Side-chain requirements of a nanobody directed at a YybH family protein

The target is a YybH family protein from Pseudomonas veronii. The site of interest combines one face of a helix, the loop preceding it and nearby strands bearing hydrophobic side chains. The binder is a nanobody of 118 residues.

Target sequence: MPSTAPQLEQIKTTLQQIQDLWHQGKADDVVSHYASDAILTGEGIPVVVRGSEQLQQGLAGLLASAPDANFDIRIGRVLAEDVAETWITVSAQSSGLALRALLVWVRIGGAWQIKSESFSAGGSF

Starting nanobody sequence: QVQLQESGGGLVQAGGSLRLSCAASGSTSSIDYMGWYRQAPGKEREFVAAIFKNGGALYADSVKGRFTISRDNAKNTVYLQMNSLKPEDTAVYYCAVKEGFVSRLDYWGQGTQVTVSS

Computed backbone of the complex, before any changes:
């Protein structure tokens, strides 16, 4: 009988917290859910963003571009005890934004943090 | 329908500074971010720096700590302050803008030459 892994339930809760912070415009708090050595890139981002300063700048810019973004997990996979991946849609009504994103998560000190993120245009799965 | 006017290039000694400017005109309301790329002789064009409308900035590793990008939204102008210039920074510098957040529409300037002598 299939069941949702506890790691994925914990990640879903964390992603909802991130979404709430995003909607409140709290970019620094959003960044705190990323690992200190996280990397991020995606369609329209001309570099692989890394390092806490660059990540803060990039995420703050992305938040300002789509402050009403919603995140919806479409596929979740537990890769190891403290490692998981999620494939999500990111959508925003105000801009018409629709993205697919891959997030790789690690659990550090009991908290799930985003270790890697890559996104592309289009929301279909 | 976006026009870009670059200025500020020139010849400078290693260790020196230059400030590049790029003014955007035309249908500028949809510009998501503005930036600079460069192309050195015999090399492919590479990213230098970009700035979001809100002021968030991204840099290539090769220029972090030496270059600063800034933006005047009222003038639709982006600036690149280049300090501690090295001969390796010699290139044609191109202003570029992206229309829309995930838009593939790019507008490019004609480029301005920066030459750093040793």
């Amino acid at each position: 009988m299939p069941s949702t892994a506890p790691q994925l339930e914990q990640i879903k809760t964390t992603l909802q917290q991130i979404q709430d912070l995003w909607h409140q415009g709290k970019a620094d708090d959003v960044v705190s859910h990323y690992a200190s050595d996280a990397i991020l890139t995606g369609e329209g981002i001309p570099v692989v963003v890394r390092g806490s300063e660059q990540l803060q700048q990039g995420l703050a810019g992305l938040l300002a571009s789509a402050p009403d973004a919603n995140f919806d997990i479409r596929i979740g996979r537990v890769l190891a005890e403290d490692v998981a991946e999620t494939w999500i849609t990111v959508s925003a009504q105000s801009s018409g934004l629709a993205l697919r994103a891959l997030l790789v998560w690690v659990r550090i000190g009991g908290a799930w943090q985003i270790k890697s993120e890559s996104f592309s245009a289009g929301g279909s799965f | 329908q976006v026009q870009l006017q670059e200025s500020g290039g020139g010849l400078v000694q290693a260790g020196g500074s230059l400030r590049l400017s790029c003014a955007a005109s035309g249908s500028t309301s949809s510009i998501d971010y503005m930036g600079w790329y460069r192309q050195a002789p015999g090399k492919e064009r590479e990213f230098v720096a970009a700035i979001f409308k809100n002021g968030g900035a991204l840099y290539a590793d090769s220029v972090k700590g030496r270059f600063t990008i800034s933006r005047d939204n009222a003038k639709n102008t982006v600036y690149l302050q280049m300090n501690s210039l090295k001969p390796e920074d010699t290139a044609v510098y191109y202003c570029a803008v992206k229309e829309g957040f995930v838009s593939r529409l790019d507008y490019w300037g004609q480029g301005t030459q920066v030459t750093v002598s040793s």

Numbering is sequential along each chain and follows no antibody scheme; residues belong to the nanobody unless assigned to the target. Initially, CDR2 lies along the target helix spanning E53 to S65, Y33 and framework F47 meet the target loop around G44 to V47, and CDR3 reaches target L97 and L99. All structures and binding effects described here are computed predictions, not experimental observations. Each variant is compared with the parent sequence, meaning the best design up to that point.

(1) The Y33F+F52I variant is predicted to bind the target far worse and is dropped. In the parent sequence, Y33 of CDR1 hydrogen-bonds to the backbone of target G44, while F52 of CDR2 rests against target G61. The changes remove a hydroxyl and an aromatic ring, respectively, and the variant cannot be placed reliably on the target. Either loss could be responsible.

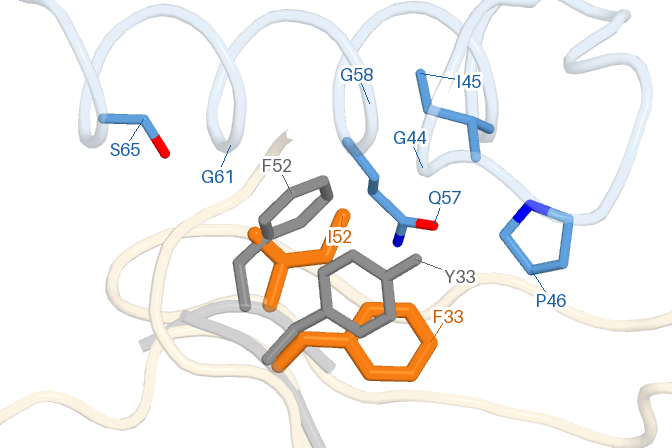
Y33F+F52I near target G44, P46, G58 and G61, with old side chains in gray, new ones in orange and target residues in blue. In every panel, a dashed line is a polar contact in that particular model; some don't hold up in repeat predictions, and the text doesn't count them.

(2) The effect of D32R+Y33H is to weaken the predicted interaction. The parent's hydrogen bonds, from D32 to target S65 and from Y33 to target G44, may be hard to reproduce with a long cation and a shorter ring. No dependable bound arrangement emerges in which to check this.

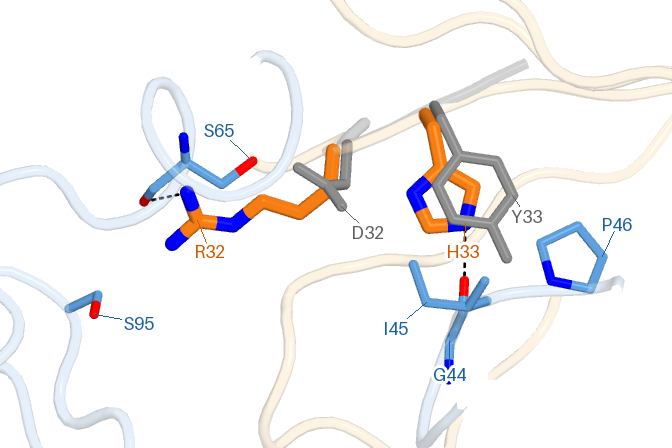
D32R+Y33H with target G44, I45, P46, S65 and S95.

(3) Modelled binding after L58E deteriorates sharply. L58 of CDR2 lies against target V49, whereas the glutamate variant has no well-defined position on the target. The likely cause is the cost of stripping water from a carboxylate to set it against a nonpolar side chain.

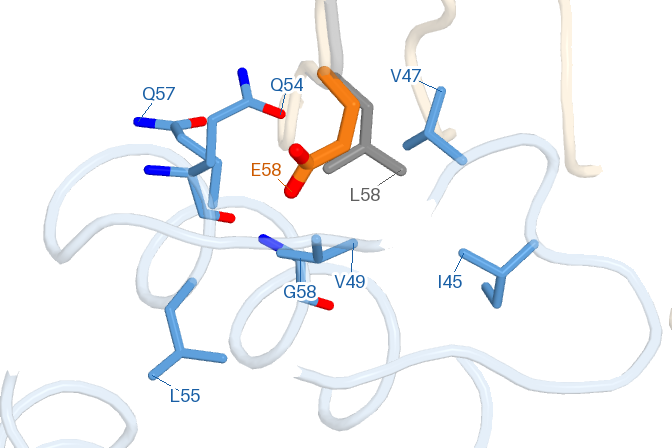
L58E, superimposed on the parent's pose, among target I45, V47, V49 and Q54.

(4) The Y33L+V102T variant is predicted to bind better and becomes the parent sequence. L33 gives up the hydrogen bond and only grazes target G44 and P46. In CDR3, the packing of V102 against target L97 and L99 gives way to a marginal contact between T102 and target E43. These lighter contacts do not explain the gain, but F52 now also reaches target L62, which suggests that the pair lets the nanobody settle better against the helix.

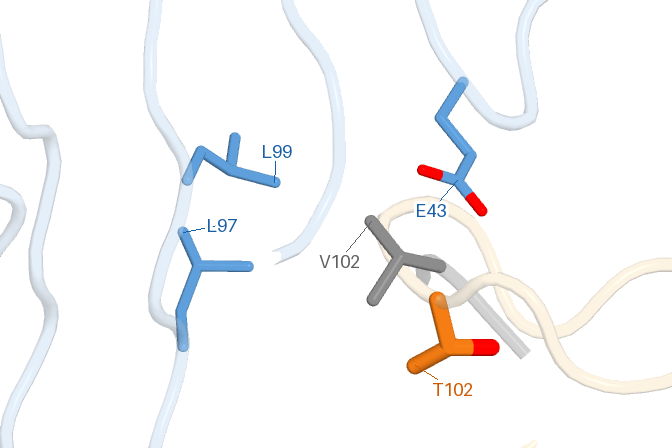
V102T with target E43, L97 and L99.

(5) The consequence of A57P is a weaker computed interaction. The backbone of A57 in CDR2 hydrogen-bonds to target Q57, but proline merely lies against that residue, and N54 loses its contacts with target A60 and A64. Proline lacks an amide hydrogen and restricts the backbone, which could account for both effects.

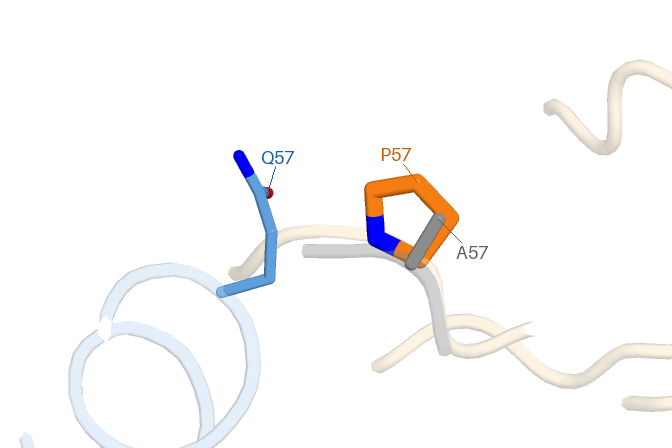
A57P beside target Q57.

(6) Predicted binding after L33F+T102S declines. F33 contacts target P46 more fully than leucine does, while the faint contact at position 102 moves from target E43 to G44. Closer packing on this loop is thus no guarantee of improvement, although the contacts do not reveal which change is at fault.

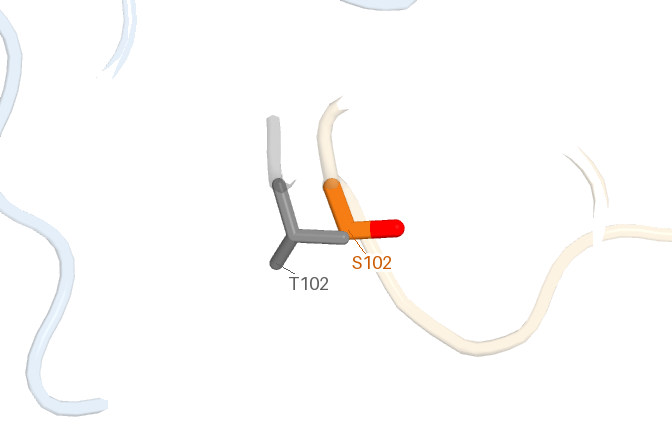
T102S, with no target residue near enough to be drawn.

(7) The G100D+S103Y variant is expected to bind worse and is set aside. Neither CDR3 position touches the target consistently, before or after, yet F101 loses its contact with target S65. An indirect effect on loop shape is plausible, arising from the loss of a flexible glycine, the added charge or the added bulk.

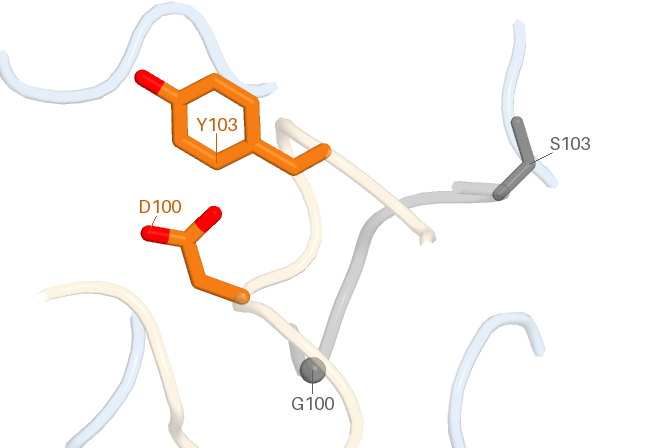
G100D+S103Y, with the parent superimposed on the variant's pose and no target residue within drawing range.

(8) The notable feature of N54M+S103N is that it leaves the predicted interaction about the same, so the parent sequence stands. M54 retains the contact of N54 with target A64 but forfeits its hydrogen bond to the backbone of target A60. Position 103 remains without a stable partner. The hydrogen bond appears dispensable, or else its loss is offset by the new side chains.

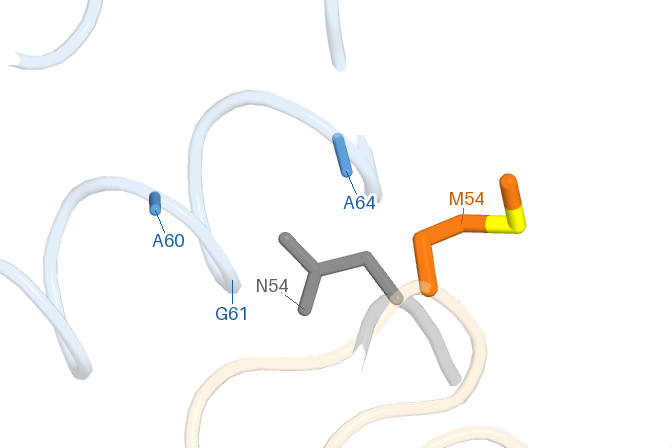
N54M with target A60, G61 and A64.

(9) Computed binding after F52I deteriorates severely. F52 covers target I45, G61 and L62 in the parent sequence, and with isoleucine no credible complex is obtained. Unlike variant 1, this variant isolates the change. A glycine leaves a shallow patch on a helix, and a flat ring probably fits there much better than a shorter, branched side chain.

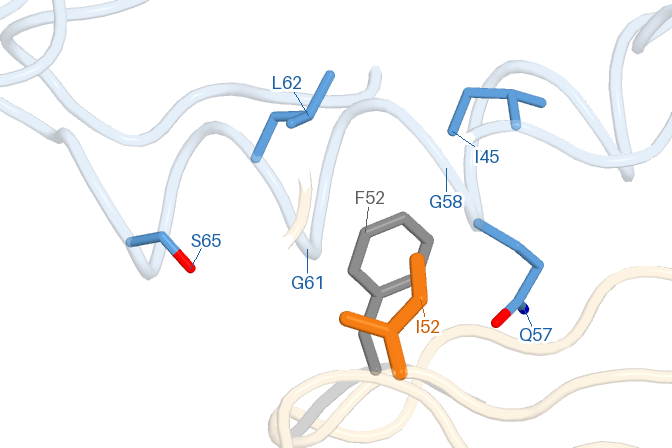
F52I among target I45, G58, G61 and L62.

(10) The L33Y+A57P variant is predicted to bind far worse and is discarded. The parent has light contacts from L33 to target G44 and P46 and a backbone hydrogen bond from A57 to target Q57; the variant's placement is too uncertain for contacts to be assigned. Since A57P alone costs less, restoring tyrosine seems to add a penalty, at least alongside proline.

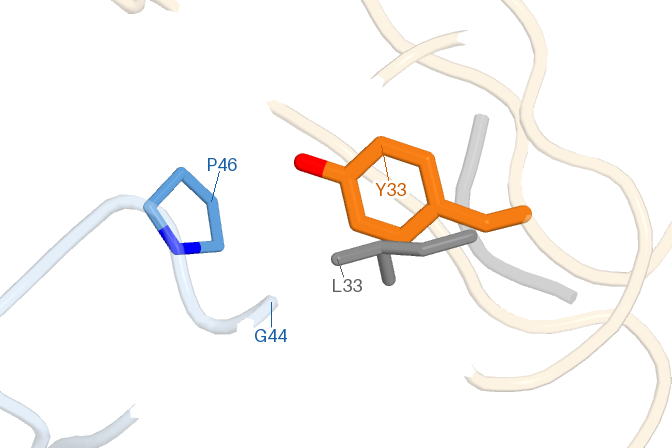
L33Y with target G44 and P46.

(11) The effect of S103D is to weaken the modelled interaction greatly. S103 has no persistent target contact and the variant finds no reliable binding position, so contacts alone offer no explanation. Repulsion from nearby target E43 is one possibility, consistent with the apparent tolerance of neutral asparagine in variant 8.

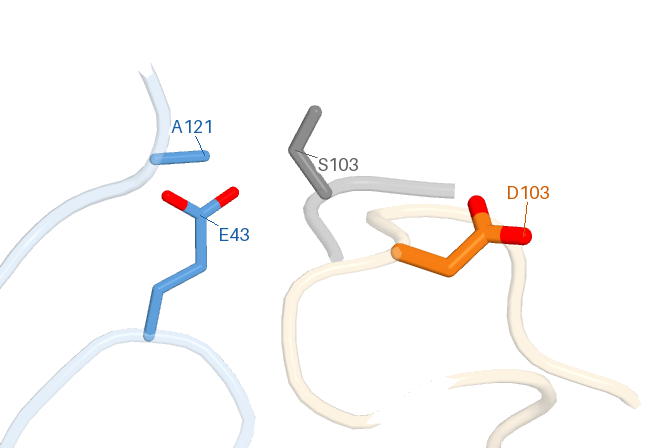
S103D, superimposed on the parent's pose, with target E43 and A121.

(12) Predicted binding after A57Y+G100L improves, and both changes enter the parent sequence. Where A57 offers a backbone hydrogen bond to target Q57, Y57 lies against target E53 and Q57 and hydrogen-bonds to the glutamate. L100 reaches target G44 from a previously unengaged position. F52 gains target G58, and F101 gains target A66 along with a main-chain hydrogen bond to the backbone of target E43. These additions apparently outweigh the lost contacts of D32 with target S65 and K98 with target G44, though neither change can be credited alone.

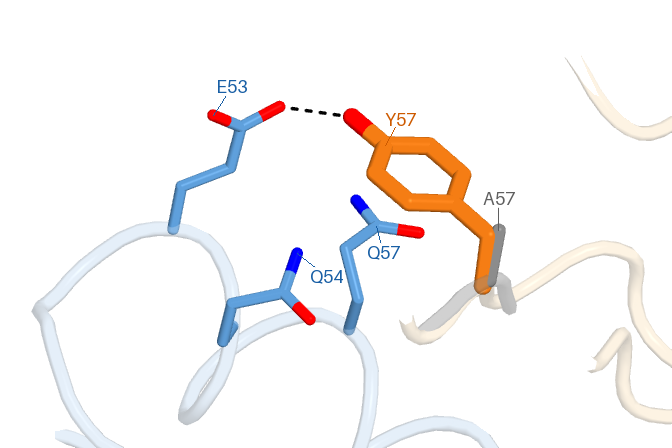
A57Y with target E53, Q54 and Q57.

(13) The G56S variant is predicted to bind better and is adopted as the parent sequence. G56 only brushes target Q57, whereas serine sits firmly against it, although F52 loses contact with target I45. A small polar side chain plausibly fills space beside the glutamine without crowding the helix.

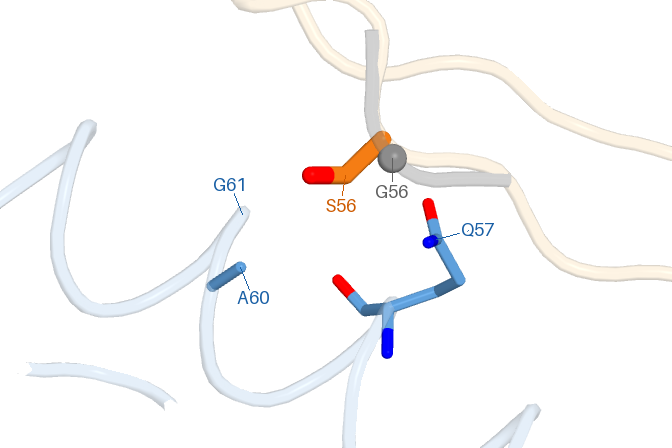
G56S with target Q57, A60 and G61.

(14) The result of Y57H+F101L is a weaker predicted interaction. H57 preserves the backbone hydrogen bond and packing with target Q57 but loses the hydrogen bond to target E53. F101 occupies a largely hydrophobic patch formed by target L62, S65, A66, L97, L99 and F119, of which leucine reaches only L97. Both replacements seem too short for their sites, and their costs cannot be separated.

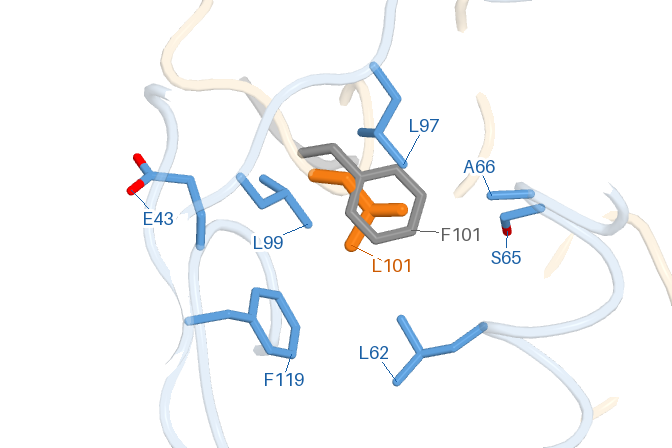
F101L among target L62, S65, A66, L97, L99 and F119.

(15) Computed binding after T102N+S103R remains comparable, and the parent sequence is retained. T102 and S103 each skim target E43 and A121. Afterwards, N102 lightly touches target E43, R103 does the same with target E43, S120 and A121, and F52 regains target I45. Arginine forms no salt bridge with the glutamate, suggesting a peripheral position where a positive charge is tolerated but earns little.

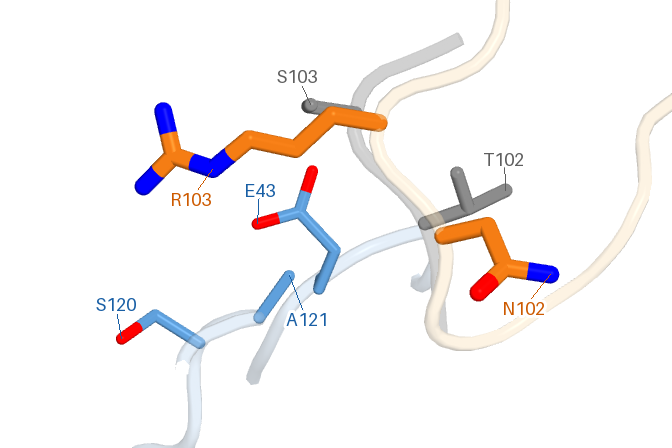
T102N+S103R with target E43, S120 and A121.

(16) The S56Y+Y57L variant is expected to bind far worse and is dropped. Both parent residues lie against target Q57, with Y57 also hydrogen-bonded to target E53, but the variant yields no trustworthy complex. Tyrosine may be too large for position 56, and the leucine side chain cannot donate a hydrogen bond, so either change could contribute.

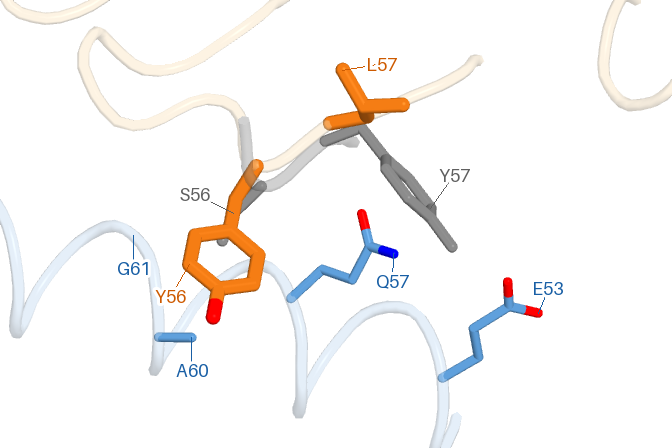
S56Y+Y57L with target E53, Q57, A60 and G61.

(17) The effect of S56A+Y57P is to weaken the predicted interaction. Both new residues still rest on target Q57, and F52 recovers target I45, but the hydrogen bonds from position 57 to target E53 and Q57 disappear. The resemblance to variant 5 points to proline, although a cost from losing the serine hydroxyl cannot be excluded.

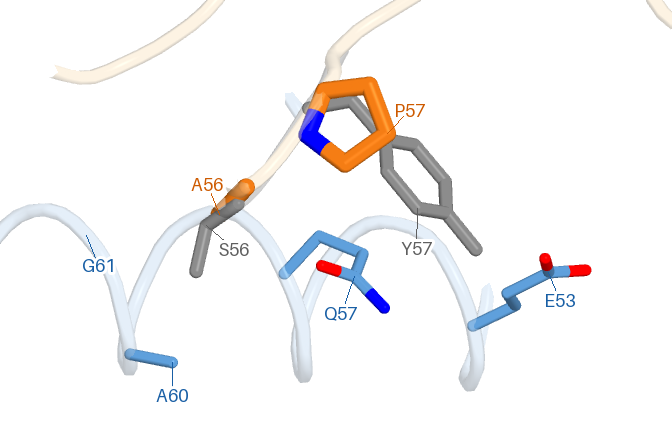
S56A+Y57P with target E53, Q57, A60 and G61.

The best design overall is variant 13, which carries Y33L+G56S+A57Y+G100L+V102T. It is predicted to bind far better than the starting nanobody, and its interface is modelled with confidence.

Final nanobody sequence: QVQLQESGGGLVQAGGSLRLSCAASGSTSSIDLMGWYRQAPGKEREFVAAIFKNGSYLYADSVKGRFTISRDNAKNTVYLQMNSLKPEDTAVYYCAVKELFTSRLDYWGQGTQVTVSS

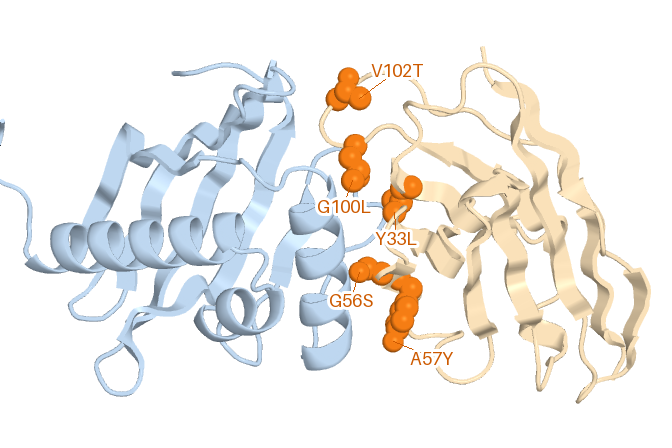
The whole final complex, with the target in pale blue, the nanobody in pale orange and side chains that differ from the start as orange spheres.

Taken together, the predictions favor an interface carried by CDR2 and the tip of CDR3. The clearest preferences, each isolated by a single change, are an aromatic ring at position 52 over target G58 and G61, a hydrophobic residue at 58 against target V49, and serine over glycine at 56 beside target Q57. Paired changes support tyrosine at 57, reaching target E53, and phenylalanine at 101, spanning the target's helix and strands. They also support leucines at 33 and 100 along the target loop, with threonine or perhaps asparagine at 102. Framework F47 on target P46 and V47, the backbone hydrogen bond from Y59 to target Q54, K98 on target G44 and a salt bridge from K64 to target E53 contribute to the modelled interface but remain untested.

The predictions disfavor proline at 57, acidic residues at 58 and 103, and isoleucine at 52. Less certainly, they argue against rings at 33, bulk at 56 and a smaller side chain at 101. Positions 54 and 103 appear to allow some variation, provided that the latter brings no negative charge toward target E43.